The target is methionine sulfoxide reductase A from Photobacterium.

Target sequence: MSLKIKCEHMELTDLIKAVVSDYIEKMMVIDPEFKHLHVDIIKEDTGYAVDLNMDTEVFHKVSAKAHNVNLEECIKEAFFHFEKVVEKKAAHQ

Starting minibinder sequence: QQQQQKKGNDVEFDFDDLEKVLRKLRIIYEKKFEKIIKENGGGSSTREAIALYARYRYAMRTLLRFFIFNDDATLEDLRRLLEILLEILDNQ

In silico complex, binder last:
């Protein structure tokens, strides 16, 4: 199990780590067997983009993305979409 | 003086050690949950089951936060923290 957090055109702050860790804890409840989670956070001219990519043994590749002018809302939206995809796949298991 | 902007605007966490400890926590939680259900005739919505789940989630969050915010945390550090959290999980 691994986690990568990558920030482009911005610093990786403790706030980002804290916000991401809260959503990872939620993900561990939904899917305790995930293998790799990559969180890419990109500062753009007028906001942020967040890309989430997960490899699991069962679901293979799951991804989600969001754009928002507010960083915390962008992370929240990306994880919300991601959780929906994972929950659907888990319901079919 | 900032001679260089830090290039490592990324961090990678290897959760192998954390996963070992979280798996142990989960197994212990599941055993305690099954014991509660068995003692209550199969009911899963008791105050005891709800309290156990809350303590389990607290333990998970505590271990995860400790690992993410302590770069030099070892497997032994995680195991010691787990022992403390298991006492909380036992305490009804």
């Amino acid at each position: 199990m691994s986690l990568k957090i990558k920030c482009e055109h911005m610093e990786l702050t403790d706030l980002i780590k804290a916000v991401v860790s809260d959503y990872i804890e939620k993900m561990m409840v939904i899917d305790p067997e995930f293998k790799h989670l990559h969180v890419d956070i990109i500062k753009e001219d007028t906001g942020y983009a967040v890309d989430l990519n997960m490899d699991t043994e069962v679901f293979h590749k799951v991804s989600a993305k969001a754009h928002n002018v507010n960083l915390e809302e962008c992370i929240k939206e990306a994880f919300f979409h991601f959780e929906k995809v994972v929950e659907k796949k888990a319901a079919h298991q | 003086q900032q001679q260089q902007q830090k290039k490592g605007n990324d961090v990678e966490f290897d959760f192998d050690d954390l996963e070992k400890v979280l798996r142990k926590l989960r197994i212990i939680y599941e055993k305690k949950f099954e014991k509660i259900i068995k003692e209550n005739g199969g009911g899963s919505s008791t105050r005891e089951a709800i309290a156990l789940y809350a303590r389990y989630r607290y333990a998970m969050r505590t271990l995860l936060r400790f690992f993410i915010f302590n770069d030099d945390a070892t497997l032994e550090d995680l195991r010691r923290l787990l022992e403390i959290l298991l006492e909380i999980l036992d305490n009804q």

All structures and binding effects described here are computed, not measured.

For the binder carrying Phe15 to Ile, predicted association is on par with the reference, meaning the best design so far, here the starting one. This loop residue keeps its backbone hydrogen bond with target Met1 but trades contact with target Leu3 and Met28 for Ser2 and Phe34. Binder Asp16 gains a hydrogen bond to the target's Met1 backbone. The changes apparently balance, and Phe15 stays.

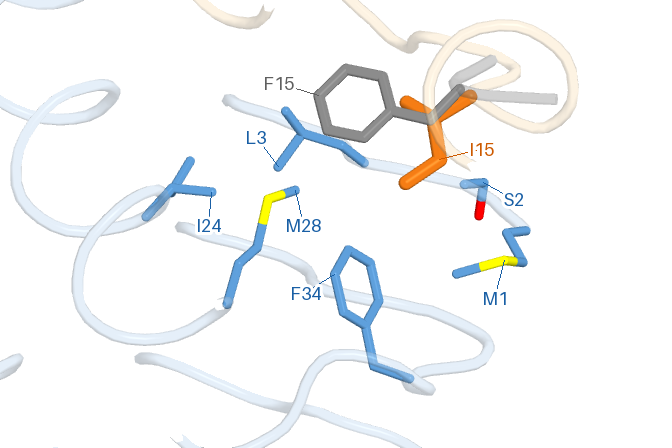
Phe15 to Ile, with the old side chain gray, the new one orange, and target Met1, Ser2, Leu3, Met28 and Phe34 blue. Each close-up shows one of several predicted models, with close polar atoms joined by dashes; the text follows the consensus of the predictions, so the two can differ.

Following Arg26 to Glu and Leu64 to Ala, predicted binding is greatly reduced. In the reference, Arg26 in the binder's first helix meets target Pro32, while Leu64 in its second covers target Ser21, Ile24 and Glu25. The mutant cannot be placed reliably on the target, and neither mutation can be blamed alone. Both are discarded.

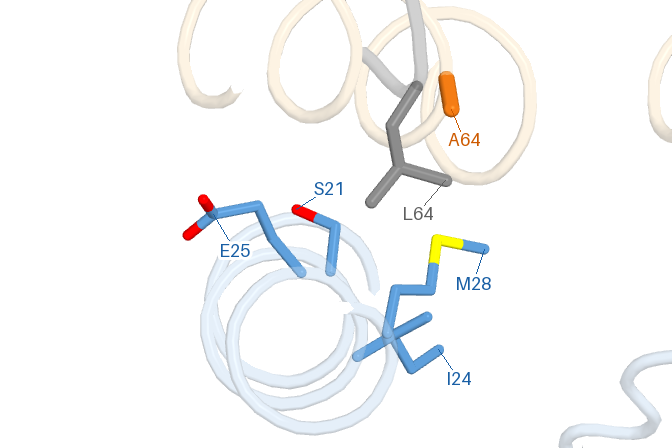
Leu64 to Ala, overlaid on the reference pose, with target Ser21, Ile24, Glu25 and Met28.

The predicted affinity conferred by Arg57 to Met trails that of the reference. Methionine in the second helix still lies against target Glu25 and Val29, but cannot form arginine's salt bridge with that glutamate. The missing charge pair probably explains the loss, and Arg57 stays.

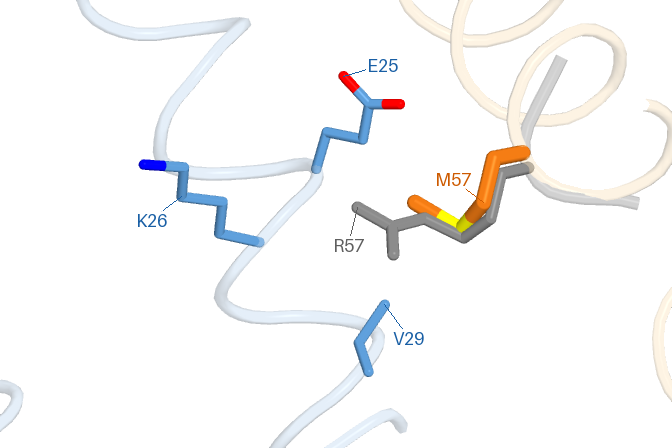
Arg57 to Met, with target Glu25, Lys26 and Val29.

In the mutant combining Asp10 to Glu and Glu19 to Met, predicted recognition of the target is improved. On the binder's strand, the longer Glu10 still touches target Lys6 and now forms a salt bridge with target Lys4. Met19, in the first helix, keeps contact with target Met1 but gives up a hydrogen bond to its backbone, while binder Asp16 gains one. Binder Arg61 loses its salt bridge with target Glu25. Either mutation could supply the benefit, and both enter the reference.

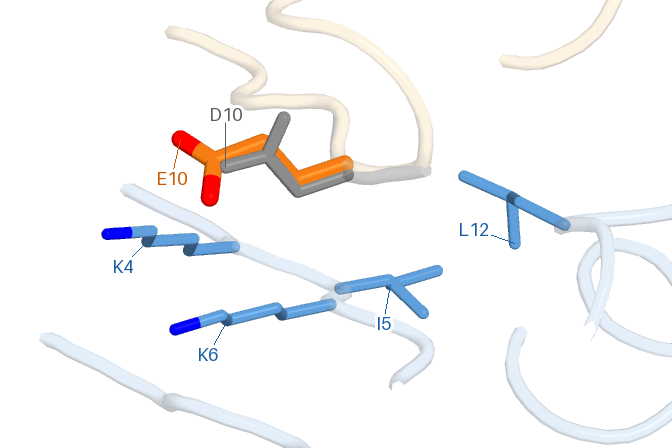
Asp10 to Glu, with target Lys4, Ile5, Lys6 and Leu12.

After Phe15 to Tyr, the binder is expected to lose affinity. The ring meets the same target residues, Met1, Leu3, Met28 and Phe34, so contacts alone do not explain this. The added hydroxyl may be poorly accommodated among these nonpolar neighbors. Phe15 is retained.

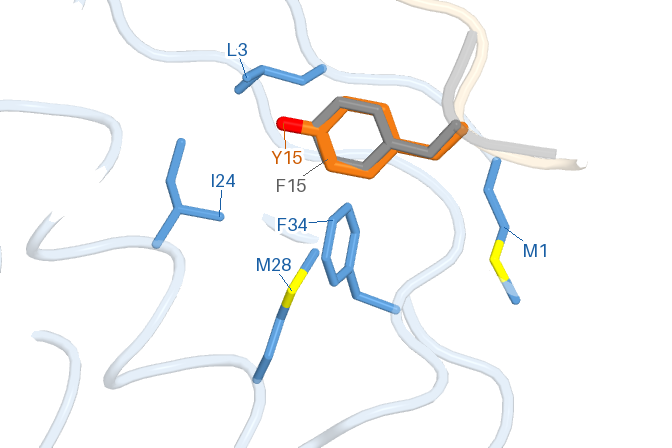
Phe15 to Tyr, with target Met1, Leu3, Met28 and Phe34.

For the binder carrying Ile68 to Thr and Phe69 to Ser, association is predicted to be disfavored. The original second-helix pair covers target Asp14, Lys17, Ala18 and Ser21. Thr68 offers only a hydrogen bond to target Ser21, and Ser69 makes no lasting contact. Small polar groups probably cannot replace the lost nonpolar surface, and neither mutation is kept.

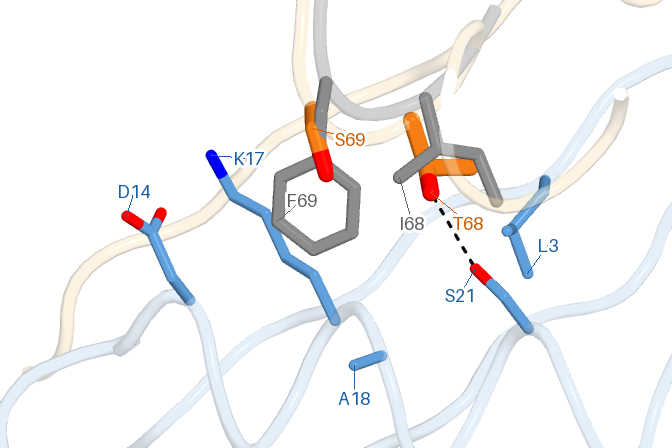
Ile68 to Thr and Phe69 to Ser, with target Asp14, Lys17, Ala18 and Ser21.

Following Phe13 to Tyr and Phe15 to Ile, modelled binding is enhanced. Tyr13 preserves the strand's backbone pairing and packing with target Leu3, while Ile15 again shifts toward target Ser2. Binder Met19 and Arg23 gain contact with target Glu33, and binder Arg57 settles against target Glu25. Ile15 alone was neutral in the starting design, so the benefit may come from Tyr13 or from the combination in this background. Both join the reference.

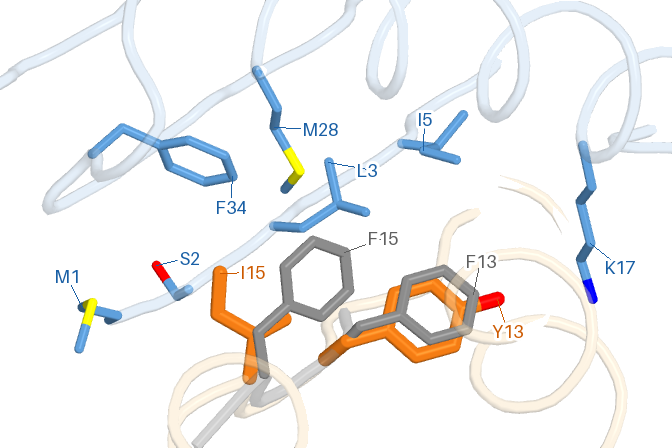
Phe13 to Tyr and Phe15 to Ile, with target Met1, Ser2, Leu3, Met28 and Phe34.

The computed affinity conferred by Asp14 to Gly and Asp16 to Asn roughly equals that of the reference. Strand position 14 only grazes target Met1 either way. Asn16, in the first helix, keeps the hydrogen bond to that residue's backbone and adds packing, suggesting that the bond needs no charge. The reference is unchanged.

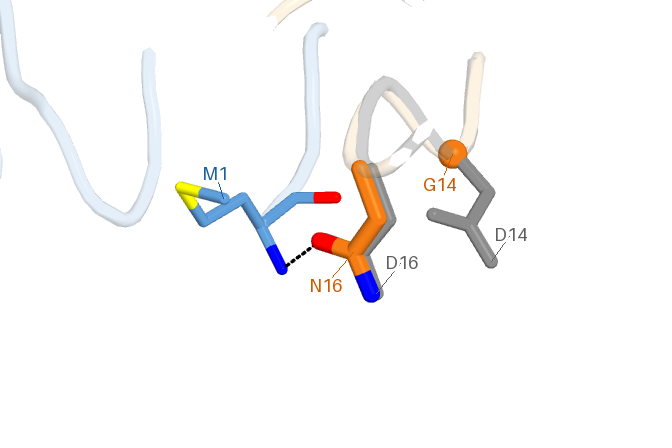
Asp14 to Gly and Asp16 to Asn, with target Met1.

In the Leu64 to Trp mutant, predicted recognition is about equal to that of the reference. The large ring retains target Ile24 and Glu25 and exchanges Ser21 for Met28, while contacts elsewhere with target Ser2 and Glu33 disappear. The site seems to tolerate bulk without rewarding it, and Leu64 stays.

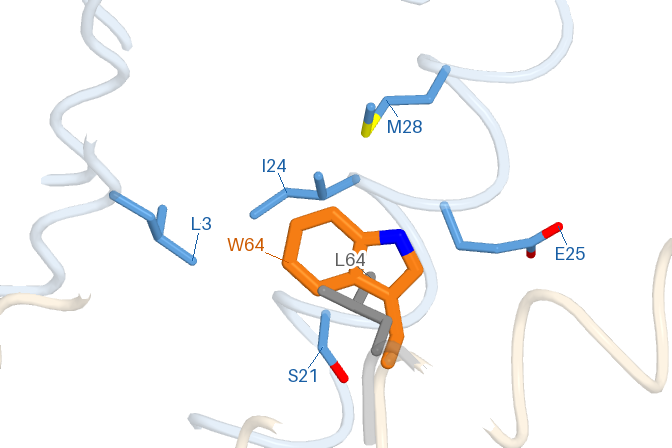
Leu64 to Trp, with target Ser21, Ile24, Glu25 and Met28.

After Met19 to Gln, the binder is expected to show similar affinity. Glutamine still rests on target Met1 and replaces contact with target Glu33 by a hydrogen bond to the target's Pro32 backbone. The trade appears even, and Met19 remains.

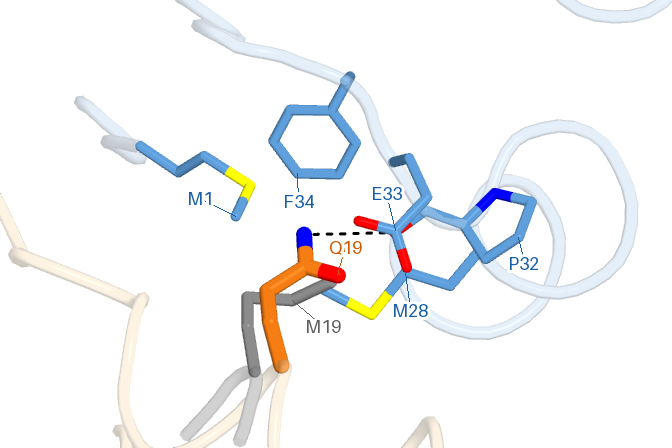
Met19 to Gln, with target Met1, Pro32 and Glu33.

For the binder carrying Tyr53 to Leu, predicted association is favored over the reference. Both side chains in the second helix merely brush target Val29, so the effect is probably indirect. Binder Arg26 gains a hydrogen bond to that valine's backbone and binder Met19 reaches target Met28, although binder Leu64 leaves target Ser21. Leu53 is carried forward.

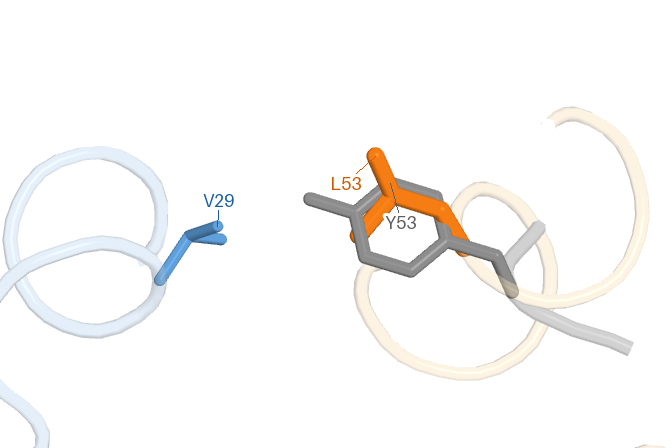
Tyr53 to Leu, with target Val29.

Following Val11 to Trp and Asp16 to Val, predicted binding is reduced. On the strand, Trp11 keeps its backbone pairing with target Ile5 and contact with target Leu12, and also reaches target Lys17. Val16 loses the hydrogen bond to the target's Met1 backbone. Either that loss or tryptophan's bulk could be responsible, and both mutations are dropped.

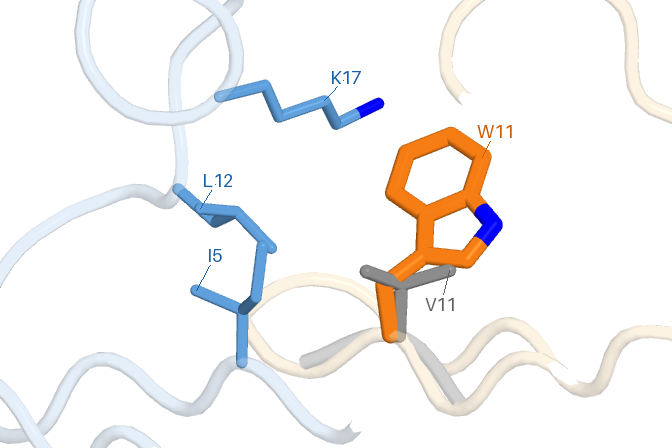
Val11 to Trp, with target Ile5, Leu12 and Lys17.

The modelled affinity conferred by Gly8 to Pro is close to that of the reference. This loop glycine has no persistent partner, and proline only skims target Glu11 and Leu12. The position appears peripheral, and Gly8 stays.

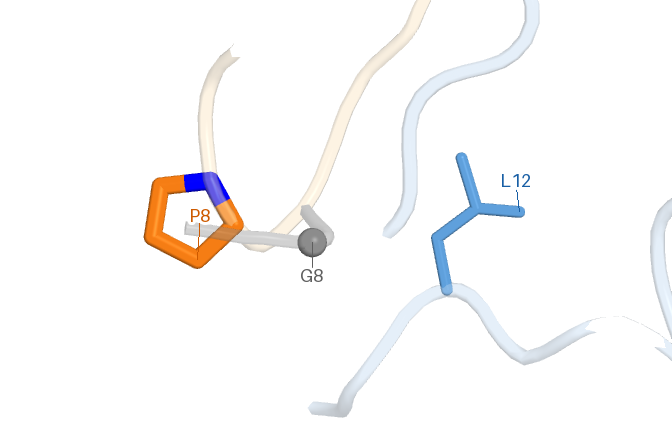
Gly8 to Pro, with target Leu12.

In the mutant combining Arg26 to Ile and Arg57 to Phe, predicted recognition is far poorer. Ile26 loses both the hydrogen bond to target Val29 and the contact with target Pro32. Phe57 lies on target Glu25 and Val29 and removes a positive charge near target Lys26, but forfeits the salt bridge. The lost polar interactions probably outweigh any relief from repulsion, and both arginines stay.

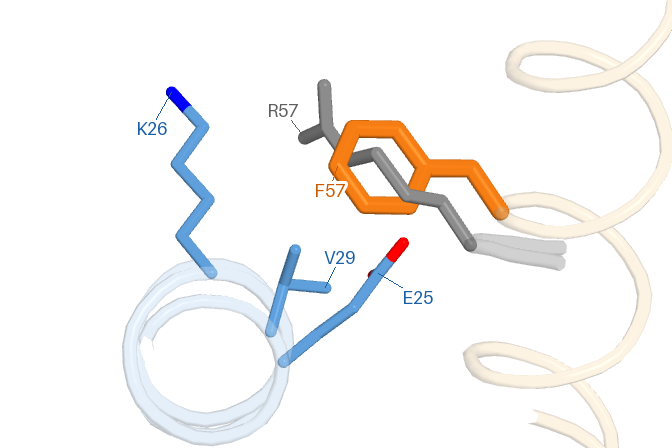
Arg57 to Phe, with target Glu25, Lys26 and Val29.

After Arg26 to Leu, the binder is expected to show a large loss in affinity. Leucine still touches target Pro32, but its side chain cannot donate a hydrogen bond to the target's Val29 backbone. Binder Met19, Met60 and Arg61 also lose contacts. This single mutation suggests that nonpolar contact cannot replace arginine's reach and polar tip, and Arg26 is kept.

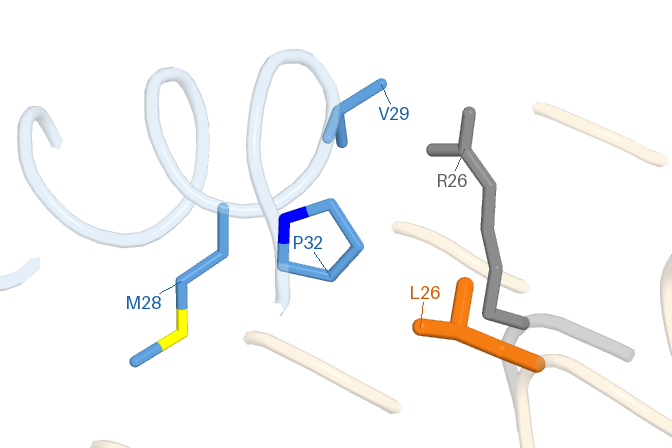
Arg26 to Leu, with target Met28, Val29 and Pro32.

For the binder carrying Glu12 to Ser, predicted association is on par with the reference. The strand's glutamate lies against target Lys4, whereas serine hardly reaches target Leu3 or Lys4. That packing seems to contribute little, and Glu12 remains.

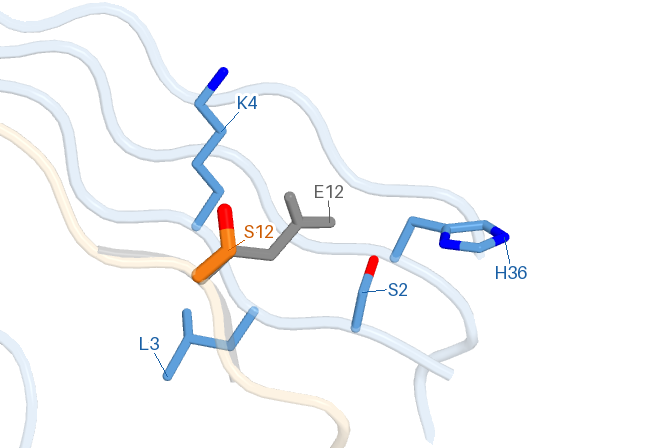
Glu12 to Ser, with target Ser2, Leu3, Lys4 and His36.

The best design combines Asp10 to Glu, Phe13 to Tyr, Phe15 to Ile, Glu19 to Met and Tyr53 to Leu. Its predicted binding is far better than that of the starting design, and its interface is modelled with confidence.

Final sequence: QQQQQKKGNEVEYDIDDLMKVLRKLRIIYEKKFEKIIKENGGGSSTREAIALLARYRYAMRTLLRFFIFNDDATLEDLRRLLEILLEILDNQ

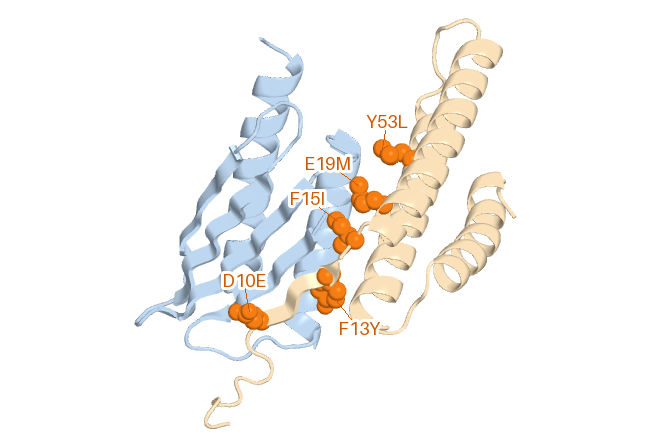
The final complex, with the target pale blue, the binder pale orange and the mutated side chains as orange spheres.

The predictions favor a binder whose residues 9, 11, 13 and 15 pair through their backbones with target Cys7, Ile5, Leu3 and Met1. Around this strand they favor two pairs of binder residues, each adopted together: acidic Glu10, near target Lys4, with nonpolar Met19, and aromatic Tyr13 with nonpolar Ile15. The target's helix is best met by nonpolar side chains at binder positions 64, 68 and 69, with leucine preferred to tyrosine at 53. Binder Arg57 supplies a charge partner for target Glu25, and binder Arg26 a hydrogen bond to the target's Val29 backbone.

Binder positions 8, 12 and 14 appear tolerant. The changes to avoid, by these predictions, are tyrosine at 15, small polar residues at 68 and 69 together, tryptophan at 11 combined with valine at 16, and replacement of Arg57 or, above all, Arg26.